# Nanobody substitutions against a YceI-like protein

The target is a lipid/polyisoprenoid-binding YceI-like domain-containing protein from Flavobacteriaceae.

Target sequence: MLLQFPIKFLIAGLFLSFGMNFAINAQSYELDQKTSSLMIYGTSNIHDWTISANGTKGSLKVNFEEEKLKDIENLTFMVTTKALKSGKEGMDRNTYKALNADKYQSITFEMTDVELIEQIGPSEYTVRTNGKLEIAGVTKDIELCFELVPTQQNLMLKGEHRLNMAEFDIQAPTAMFGTIKTGETVVIKFESNFNKSTKL

Starting nanobody, numbered sequentially along the chain: EVQLVESGGGLVQPGGSLTLSCAASGFTVSNYFMAWYRQAPGKKRELVAYILTSGSTNYMKSVKGRFTISRDNAKNSVYLQMNSLRAEDTAVYYCAAVEPDSFKEYWGQGTLVTVSS

A model of the two together, with the target as the first chain:
Amino acid sequence: MLLQFPIKFLIAGLFLSFGMNFAINAQSYELDQKTSSLMIYGTSNIHDWTISANGTKGSLKVNFEEEKLKDIENLTFMVTTKALKSGKEGMDRNTYKALNADKYQSITFEMTDVELIEQIGPSEYTVRTNGKLEIAGVTKDIELCFELVPTQQNLMLKGEHRLNMAEFDIQAPTAMFGTIKTGETVVIKFESNFNKSTKL
Amino acid sequence: EVQLVESGGGLVQPGGSLTLSCAASGFTVSNYFMAWYRQAPGKKRELVAYILTSGSTNYMKSVKGRFTISRDNAKNSVYLQMNSLRAEDTAVYYCAAVEPDSFKEYWGQGTLVTVSS
């Protein structure tokens, strides 16, 4: 008779612990490079230029409550530096030289906090985050803003970020005794499709 | 092989006119940034004028209204028409070309312009 009580308490404890942990399990997503884009738009005094980021990775962990986005626990983006392509080999070599790509093989963003999540439509959110952007060995705190659109299996993040290369100690290329100058400001536009992961 | 060959330099009186020519080979001038630079004795090389691939032009302040850069795509050549010449325009004039994407520079040998009474 004395041996029957421990098993009943063990089962009840397991059910309570399992039930209380449902709110802790965030949904994890991974960037799908094939359905995503990240483009860098720049200027010079002789023409505008574009670079495509052809090697990207990212992770996203979010909390939904009653089918509404409530929080973002994690957001990371990674770009492979030597996968930045302009379609011109000479420009790509200049890009890799300016970024010191042999030493700094990736460009990364890591979110530090979420400032705002605002629902702006039935399945559409505006998100404002703070995070750390590292380029060519220089880390800066940035504000990253984007629209987030959930679908059944995916999260689409669409946004842009304006940055000044000089803030990262990147010397914008020049030529002809400084007559030809690359603009210091670039605009990064991303359309990042994140696929739901059951493992991660 | 990319080459730029300037011609048309010489001695001219103040107030006179001169046309410089730059014949290009190994590339199409309409696809490149094309410019004229000059270097007076003991001075740094300075921009005179440029023409973008779009055809837009720019001039240094001291030559604006007196000099005209132009491009002849059929002859693959760039010109500098110099009017109302002054003694301070005396210099070696260089044609330059820049590949827009790589910023690789090409320079001609220069042609001497002397403005003197």

All structures here, and all verdicts on binding, come from computation rather than measurement.

## p.Leu52Lys, p.Val98Pro and p.Pro100Leu

The first mutant changes three binder residues. In CDR2, Leu52 touches target Ile46. In CDR3, Val98 lies against target Met176 and Ile180, while Pro100 touches target His47 and makes a backbone hydrogen bond to it.

Binding drops in the model, so the starting nanobody remains the template, the design on which the next mutant is built. No reliable bound structure emerges. A charge beside Ile46 or a reshaped CDR3 could be responsible, but the effects cannot be separated.

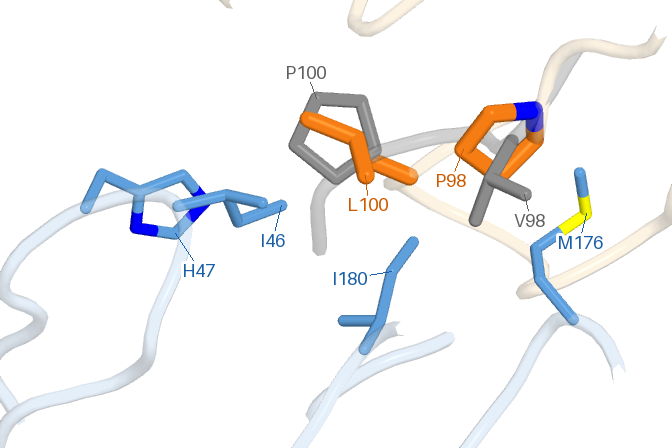
Substitutions p.Val98Pro and p.Pro100Leu, with old side chains gray, new ones orange, and target Ile46, His47, Met176 and Ile180 blue. These views use one predicted model apiece and draw its polar contacts as dashes; the text follows the consensus of the predictions, so the two can differ.

## p.Tyr50Asp, p.Val98Lys and p.Glu105Arg

Binder Tyr50, in CDR2, rests on target Thr179, and Val98 meets target Met176 and Ile180. In CDR3, Glu105 touches target Ala175 and Met176 and hydrogen-bonds to the latter's backbone.

What these substitutions do is sharply reduce predicted binding, and the template stays. The model cannot place this mutant with confidence. Adding two charges and reversing another plausibly suits this largely nonpolar target loop poorly.

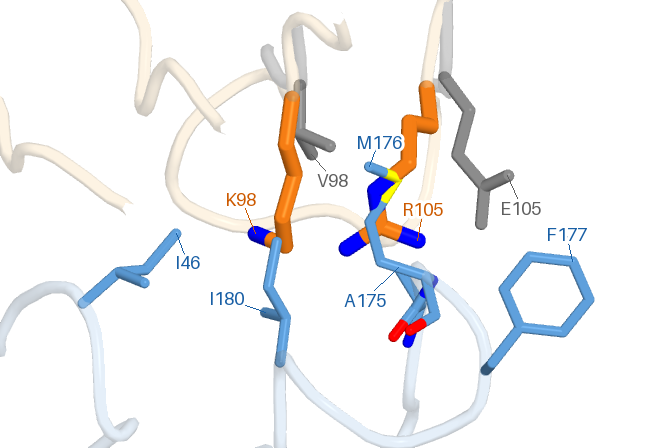
Substitutions p.Val98Lys and p.Glu105Arg, overlaid on the template's pose near target Ala175, Met176 and Ile180.

## p.Thr53Ser and p.Phe103Gly

Binder Thr53, in CDR2, has no consistent target contact, whereas Phe103, in CDR3, spreads across target Pro173, Thr174, Ala175 and Ile180.

This mutant is expected to lose affinity and is set aside. Its bound position is uncertain. Glycine removes the ring and loosens the backbone, making it the likelier cause, although neither substitution is tested alone.

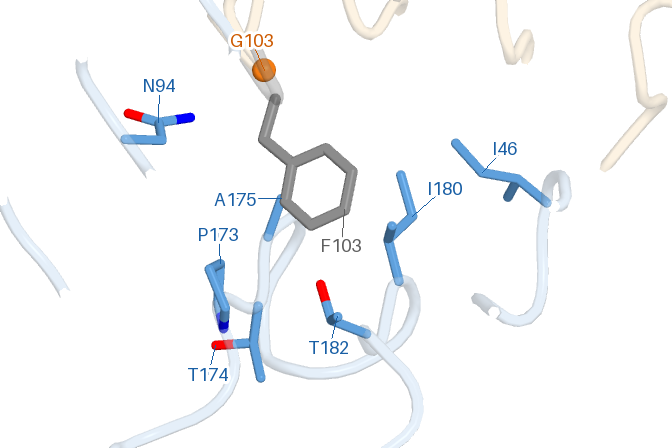
Substitution p.Phe103Gly, overlaid on the template's pose near target Pro173, Thr174, Ala175 and Ile180.

## p.Val98Ala

This substitution trims the branched binder side chain that touches target Met176 and Ile180 down to a methyl group.

Predicted affinity rises above the template's, and p.Val98Ala is carried forward. Ala98 still touches Met176 but no longer reaches Ile180, while binder Phe33, in CDR1, gains contacts with target Met176 and Thr179. The smaller residue may let the target loop settle closer to that ring.

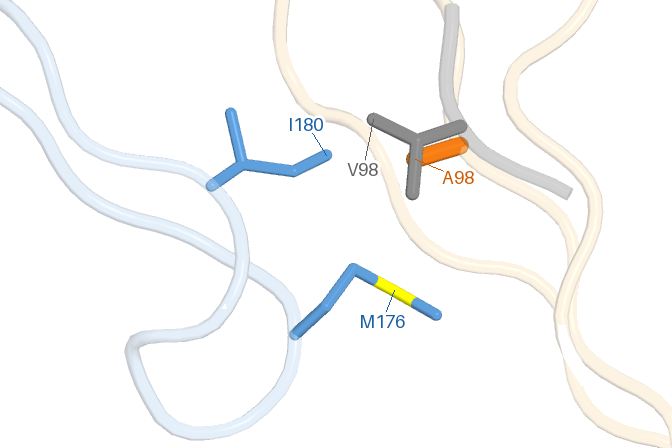
Substitution p.Val98Ala beside target Met176 and Ile180.

## p.Phe103Gln

A polar amide replaces the binder ring that covers target Pro173, Thr174, Ala175 and Ile180.

Modelled binding falls, and the template keeps Phe103. Glutamine retains Ala175 and Ile180 but loses Pro173 and Thr174. An amide is costly to pull out of water, and these nonpolar neighbours probably offer little in return.

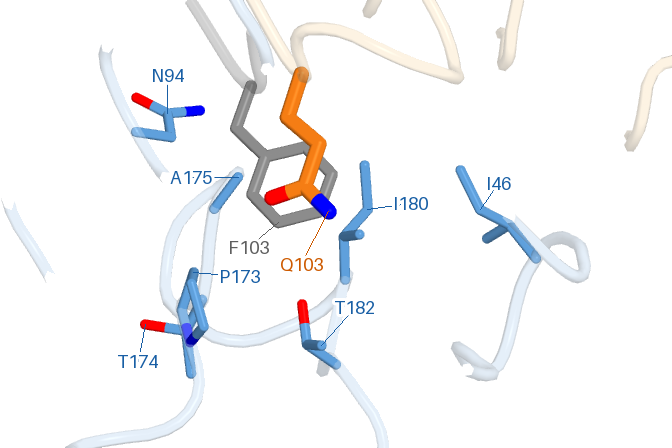
Substitution p.Phe103Gln with target Pro173, Thr174, Ala175 and Ile180.

## p.Ala98His and p.Phe103Pro

Both binder positions face the same target loop: Ala98 touches Met176, and Phe103 covers Pro173 through Ala175 as well as Ile180.

The effect is a large loss of predicted binding, and neither substitution is kept. The model finds no dependable arrangement for the complex. Histidine may crowd a site where alanine outperforms valine, and proline may distort CDR3.

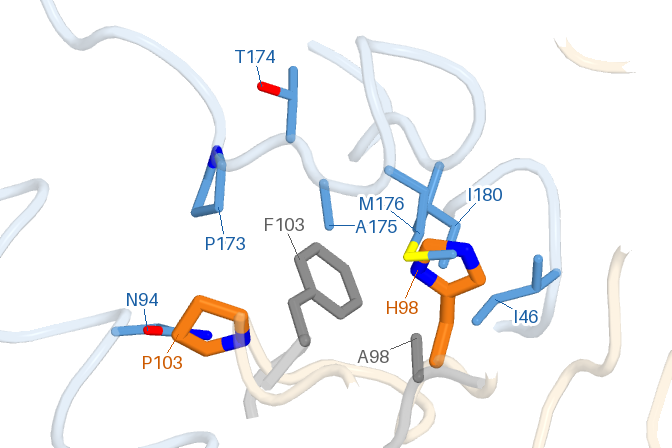
Substitutions p.Ala98His and p.Phe103Pro, overlaid on the template's pose near target Pro173, Ala175, Met176 and Ile180.

## p.Pro100Ile and p.Asp101Tyr

In the template's CDR3, Pro100 makes a backbone hydrogen bond to target His47, and Asp101 lies against target Lys88, forming a salt bridge.

This mutant is predicted to gain affinity, and both substitutions join p.Val98Ala in the template. Ile100 keeps the hydrogen bond and nestles against target Ile46 and His47. Tyr101 gives up the salt bridge but touches target His47, Lys88 and Met91. Exposed salt bridges often contribute little because water competes for both charges, so broader packing could outweigh that loss. The credit belongs to the pair.

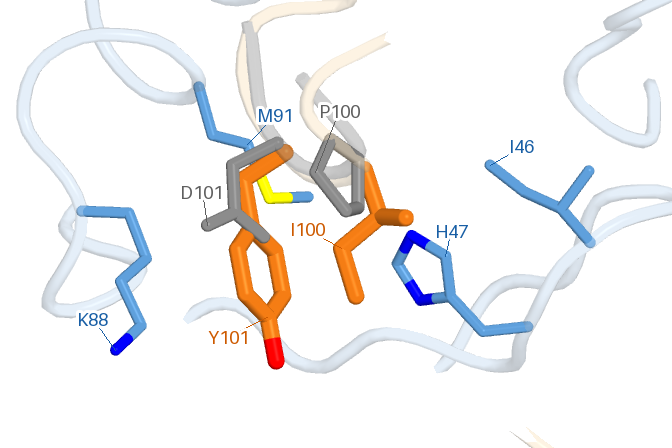
Substitutions p.Pro100Ile and p.Asp101Tyr with target Ile46, His47, Lys88 and Met91.

## p.Glu105His

Binder Glu105 touches target Met176 and hydrogen-bonds to its backbone. Here an imidazole ring replaces its carboxylate.

Computed affinity sinks far below the template's, so glutamate stays. His105 still touches Met176, but the hydrogen bond is gone. Elsewhere, binder Phe33 loses target Met176 and binder Phe103 loses target Thr174. This suggests that the bond holds the target loop in position for other side chains.

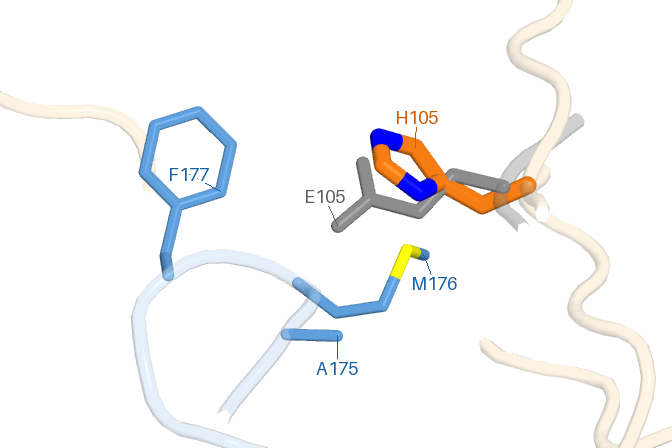
Substitution p.Glu105His beside target Ala175, Met176 and Phe177.

## p.Tyr101Asn and p.Glu105Asp

Two binder side chains shrink: Tyr101, which meets target His47, Lys88 and Met91, and Glu105, which bonds to the backbone of target Met176.

Binding drops steeply in the model, leaving the template unchanged. There is no trustworthy structure to inspect. Aspartate keeps the charge but may be too short for the hydrogen bond, although losing the tyrosine ring could also explain the result.

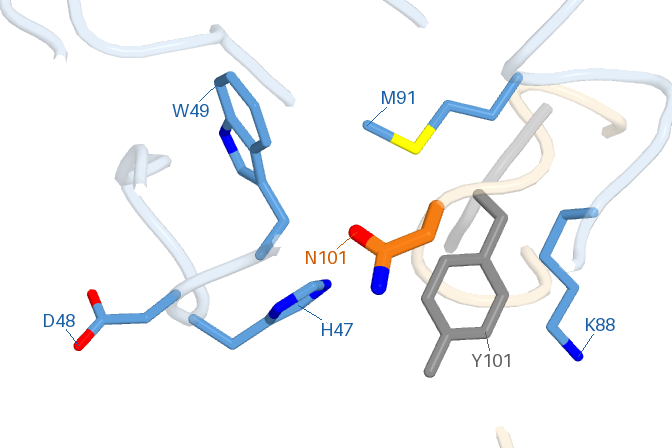
Substitution p.Tyr101Asn with target His47, Lys88 and Met91.

## p.Phe33Glu and p.Ile100Leu

Binder Phe33 spans two target loops, touching Ile46 on one and Met176, Thr179 and Ile180 on the other. Binder Ile100 contacts target Ile46 and His47, with a backbone hydrogen bond to the latter.

Together the substitutions greatly weaken predicted binding and are dropped. How the mutant would dock is unresolved. Burying a carboxylate among mostly nonpolar residues seems more damaging than exchanging isoleucine for its isomer, but that remains an inference.

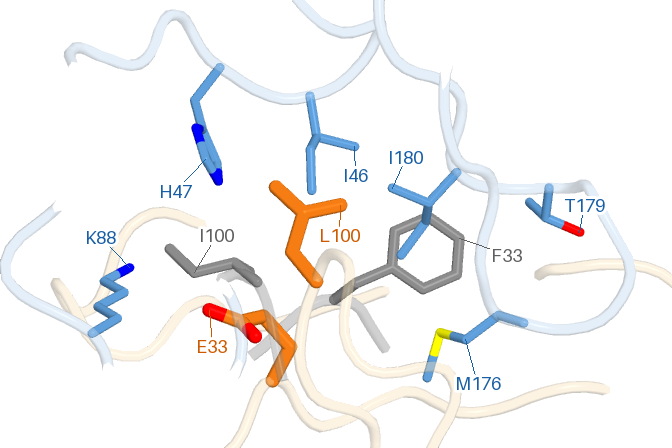
Substitutions p.Phe33Glu and p.Ile100Leu with target Ile46, His47, Met176, Thr179 and Ile180.

## p.Ala97Gly and p.Ser102Ala

In the binder's CDR3, Ala97 only grazes target Met176. Ser102 sits against a target helix, touching Gly90 and making a backbone hydrogen bond to Asn94.

The mutant is expected to lose a great deal of affinity, and the template stands. Both new residues preserve the old contacts, so these do not explain the loss. However, binder Ile100 trades target Ile46 for Ile180 and loses its bond to target His47, while binder Tyr50 picks up Ile46. One reading is that the substitutions shift CDR3, perhaps through glycine's flexibility.

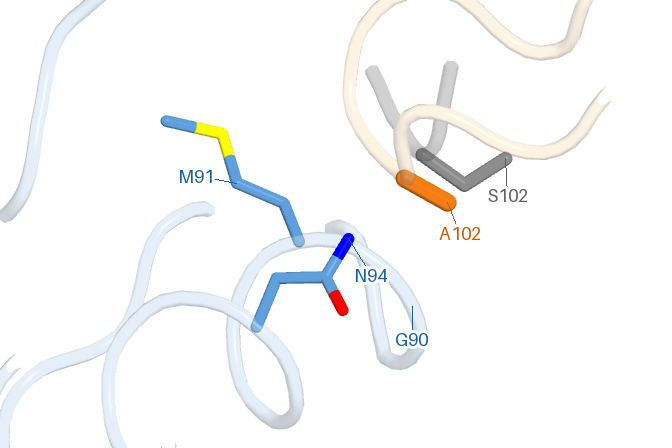
Substitution p.Ser102Ala beside target Gly90, Met91 and Asn94.

## p.Glu105Arg

This mutant isolates the charge reversal at binder Glu105, the hydrogen-bond partner of the target's Met176 backbone.

Its predicted affinity falls far below the template's, and it is not kept. No convincing complex is modelled. Arginine is longer and donates hydrogen bonds where glutamate accepts them, so it probably cannot serve the same backbone group.

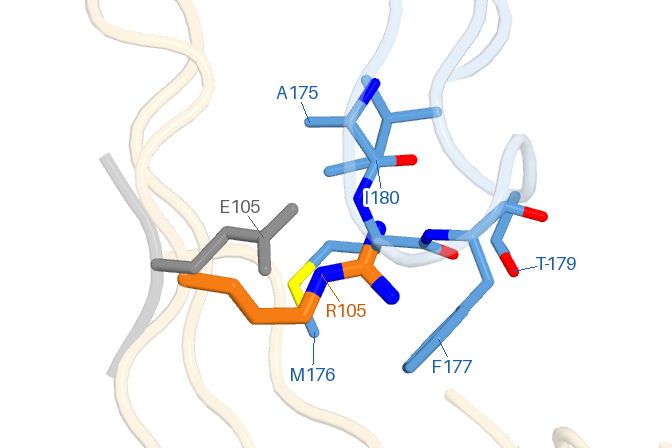
Substitution p.Glu105Arg, overlaid on the template's pose near target Ala175, Met176 and Phe177.

## p.Glu105Phe

A nonpolar ring now replaces binder Glu105, which both touches and hydrogen-bonds to target Met176.

Modelled binding falls sharply, and the template retains glutamate. The mutant's placement is uncertain. Phenylalanine's side chain cannot form the bond, and hydrophobic bulk apparently does not compensate, even beside a methionine.

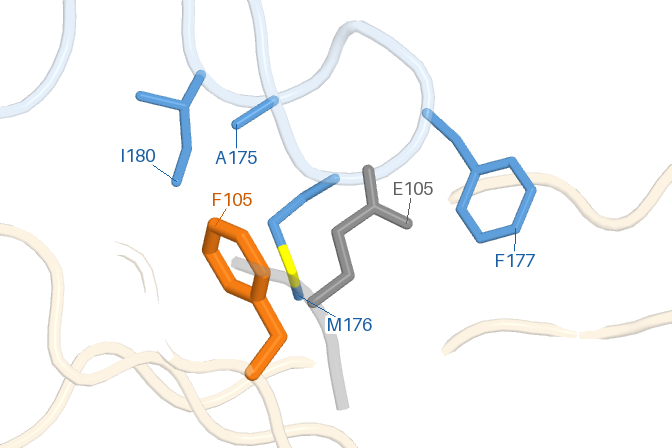
Substitution p.Glu105Phe with target Ala175, Met176, Phe177 and Ile180.

## p.Ser102Gly

This substitution removes the side chain of binder Ser102, a residue that touches target Gly90 and makes a backbone hydrogen bond to target Asn94.

What it does is reduce predicted binding, so serine stays. The hydrogen bond survives, but the Gly90 contact disappears. A small side chain probably helps fill the gap against the helix, and glycine may also make the loop more mobile.

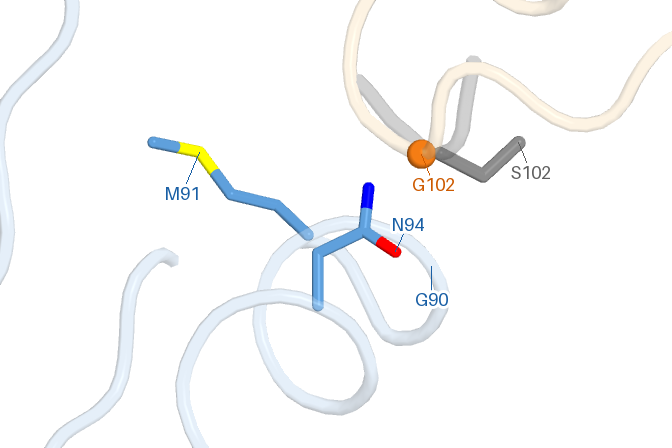
Substitution p.Ser102Gly beside target Gly90, Met91 and Asn94.

## p.Ile100Ser, p.Tyr101Gln and p.Phe103Ile

These binder residues provide much of CDR3's contact surface. Ile100 meets target Ile46 and His47, Tyr101 meets target His47, Lys88 and Met91, and Phe103 covers target Pro173 through Ala175 and Ile180.

The mutant is predicted to bind far more weakly and is discarded. The model settles on no clear binding mode. Turning positions 100 and 101 into smaller polar residues plausibly removes useful packing, while isoleucine's own effect at 103 is unknown.

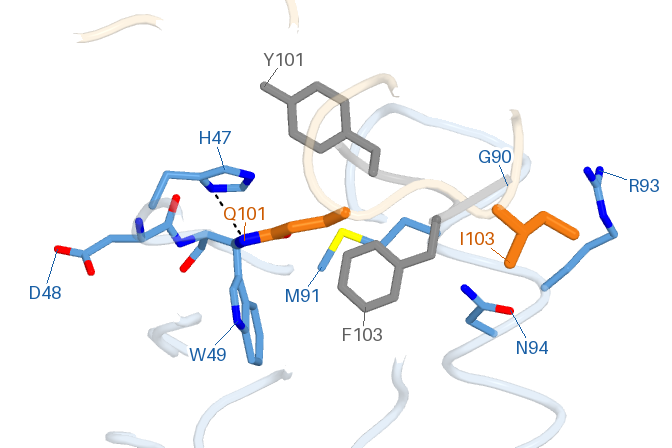
Substitutions p.Tyr101Gln and p.Phe103Ile with target His47, Gly90, Met91 and Asn94.

## p.Asn31Thr, p.Leu52Ile and p.Phe103Leu

Binder Asn31, in CDR1, makes no lasting target contact. Leu52 touches target Ile46, and Phe103 covers target Pro173, Thr174, Ala175 and Ile180.

Computed affinity climbs above the template's, and all three substitutions are carried forward. Thr31 still has no regular partner, Ile52 keeps Ile46, and Leu103 touches only Ala175 and Ile180. These contacts do not explain the gain, and no single substitution can claim it. Leucine has the same partners that glutamine had at 103, which hints that nonpolar character matters more there than reaching Pro173 and Thr174.

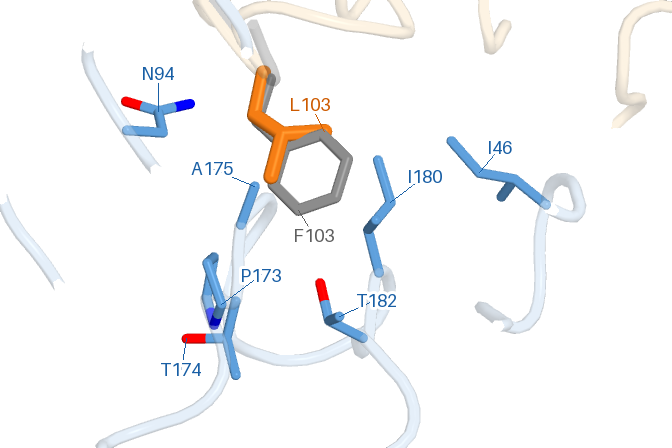
Substitution p.Phe103Leu with target Pro173, Thr174, Ala175 and Ile180.

## p.Phe33Met

A flexible, still hydrophobic side chain replaces the binder ring that touches target Ile46, Met176, Thr179 and Ile180.

Binding declines in the model, and Phe33 stays in the template. Methionine loses Thr179 while keeping the other partners. A broad, rigid ring probably fills the space between the target loops better than a slender chain.

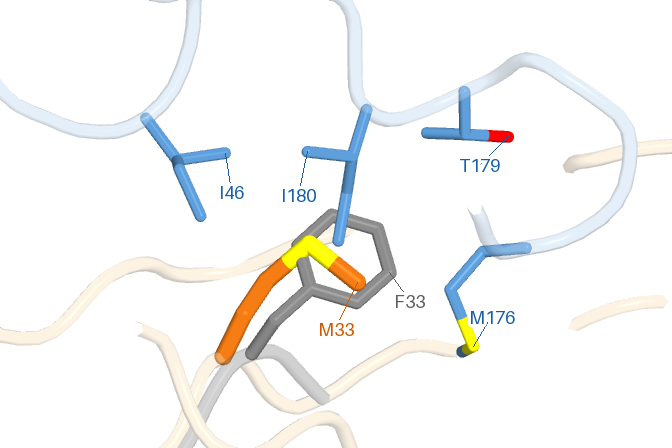
Substitution p.Phe33Met among target Ile46, Met176, Thr179 and Ile180.

## p.Ile100Val and p.Leu103Trp

In this template, binder Ile100 touches target Ile46 and makes a backbone hydrogen bond to target His47. Binder Leu103 rests against target Ala175 and Ile180.

The pair cuts predicted binding heavily, and neither substitution is kept. Val100 preserves isoleucine's contacts, while Trp103 keeps leucine's and adds target Pro173, Thr174, Lys181 and Thr182. Lost contacts therefore cannot account for the result. The bulky indole may fit with strain, or valine may pack less snugly.

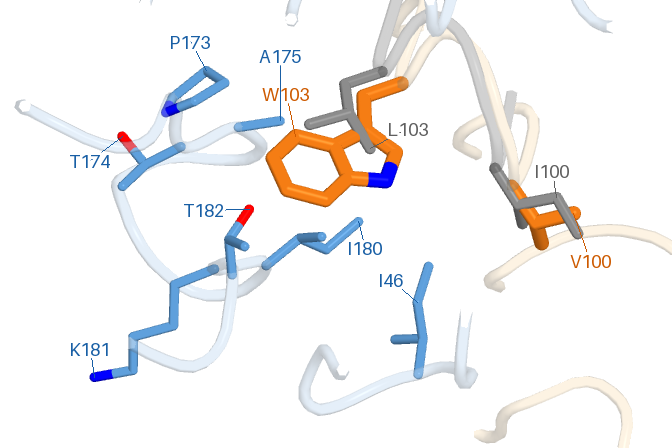
Substitutions p.Ile100Val and p.Leu103Trp with target Ile46, Pro173, Ala175, Ile180, Lys181 and Thr182.

## The resulting design

The best design overall carries p.Asn31Thr, p.Leu52Ile, p.Val98Ala, p.Pro100Ile, p.Asp101Tyr and p.Phe103Leu. It is predicted to bind far better than the starting nanobody, with moderate confidence in the modelled interface.

Final sequence: EVQLVESGGGLVQPGGSLTLSCAASGFTVSTYFMAWYRQAPGKKRELVAYIITSGSTNYMKSVKGRFTISRDNAKNSVYLQMNSLRAEDTAVYYCAAAEIYSLKEYWGQGTLVTVSS

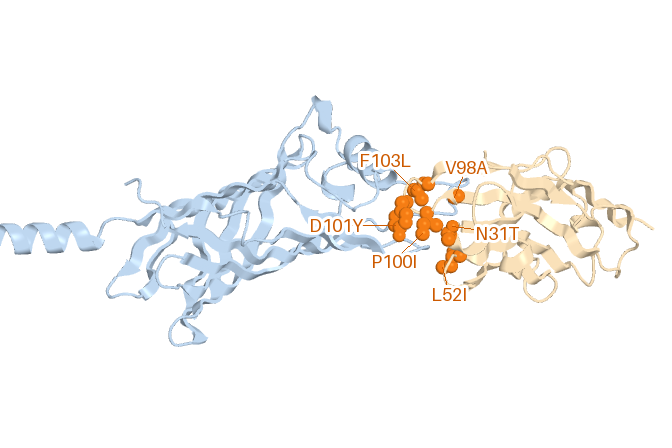
The whole final complex, with the target pale blue, the binder pale orange and side chains that differ from the start as orange spheres.

## What this target wants from a binder

The predictions favor a mostly hydrophobic surface around the target loop from Ala175 to Ile180, secured by hydrogen bonds. The clearest preference is for glutamate at binder position 105, bonded to the backbone of target Met176. Around it, they favor phenylalanine at 33, a small alanine at 98, and a nonpolar leucine or phenylalanine at 103. Binder Tyr50 and framework residues Tyr37, Arg45, Leu47 and Trp107 also line this loop, with Tyr37 hydrogen-bonding to target Met176 and Thr179, but those framework positions are untested.

Toward target Ile46, His47 and the nearby helix, the predictions favor binder Ile100 and Tyr101 as a pair, serine at 102, and isoleucine or leucine at 52, with the backbone hydrogen bonds to target His47 and Asn94 intact.

They argue against replacing binder Glu105, and against methionine at 33, glycine at 102 or glutamine at 103. With less certainty, because the evidence comes from combined substitutions, they also disfavor charges at 33, 50, 52 and 98, bulky residues at 98, tryptophan at 103, and new glycines or prolines elsewhere in CDR3.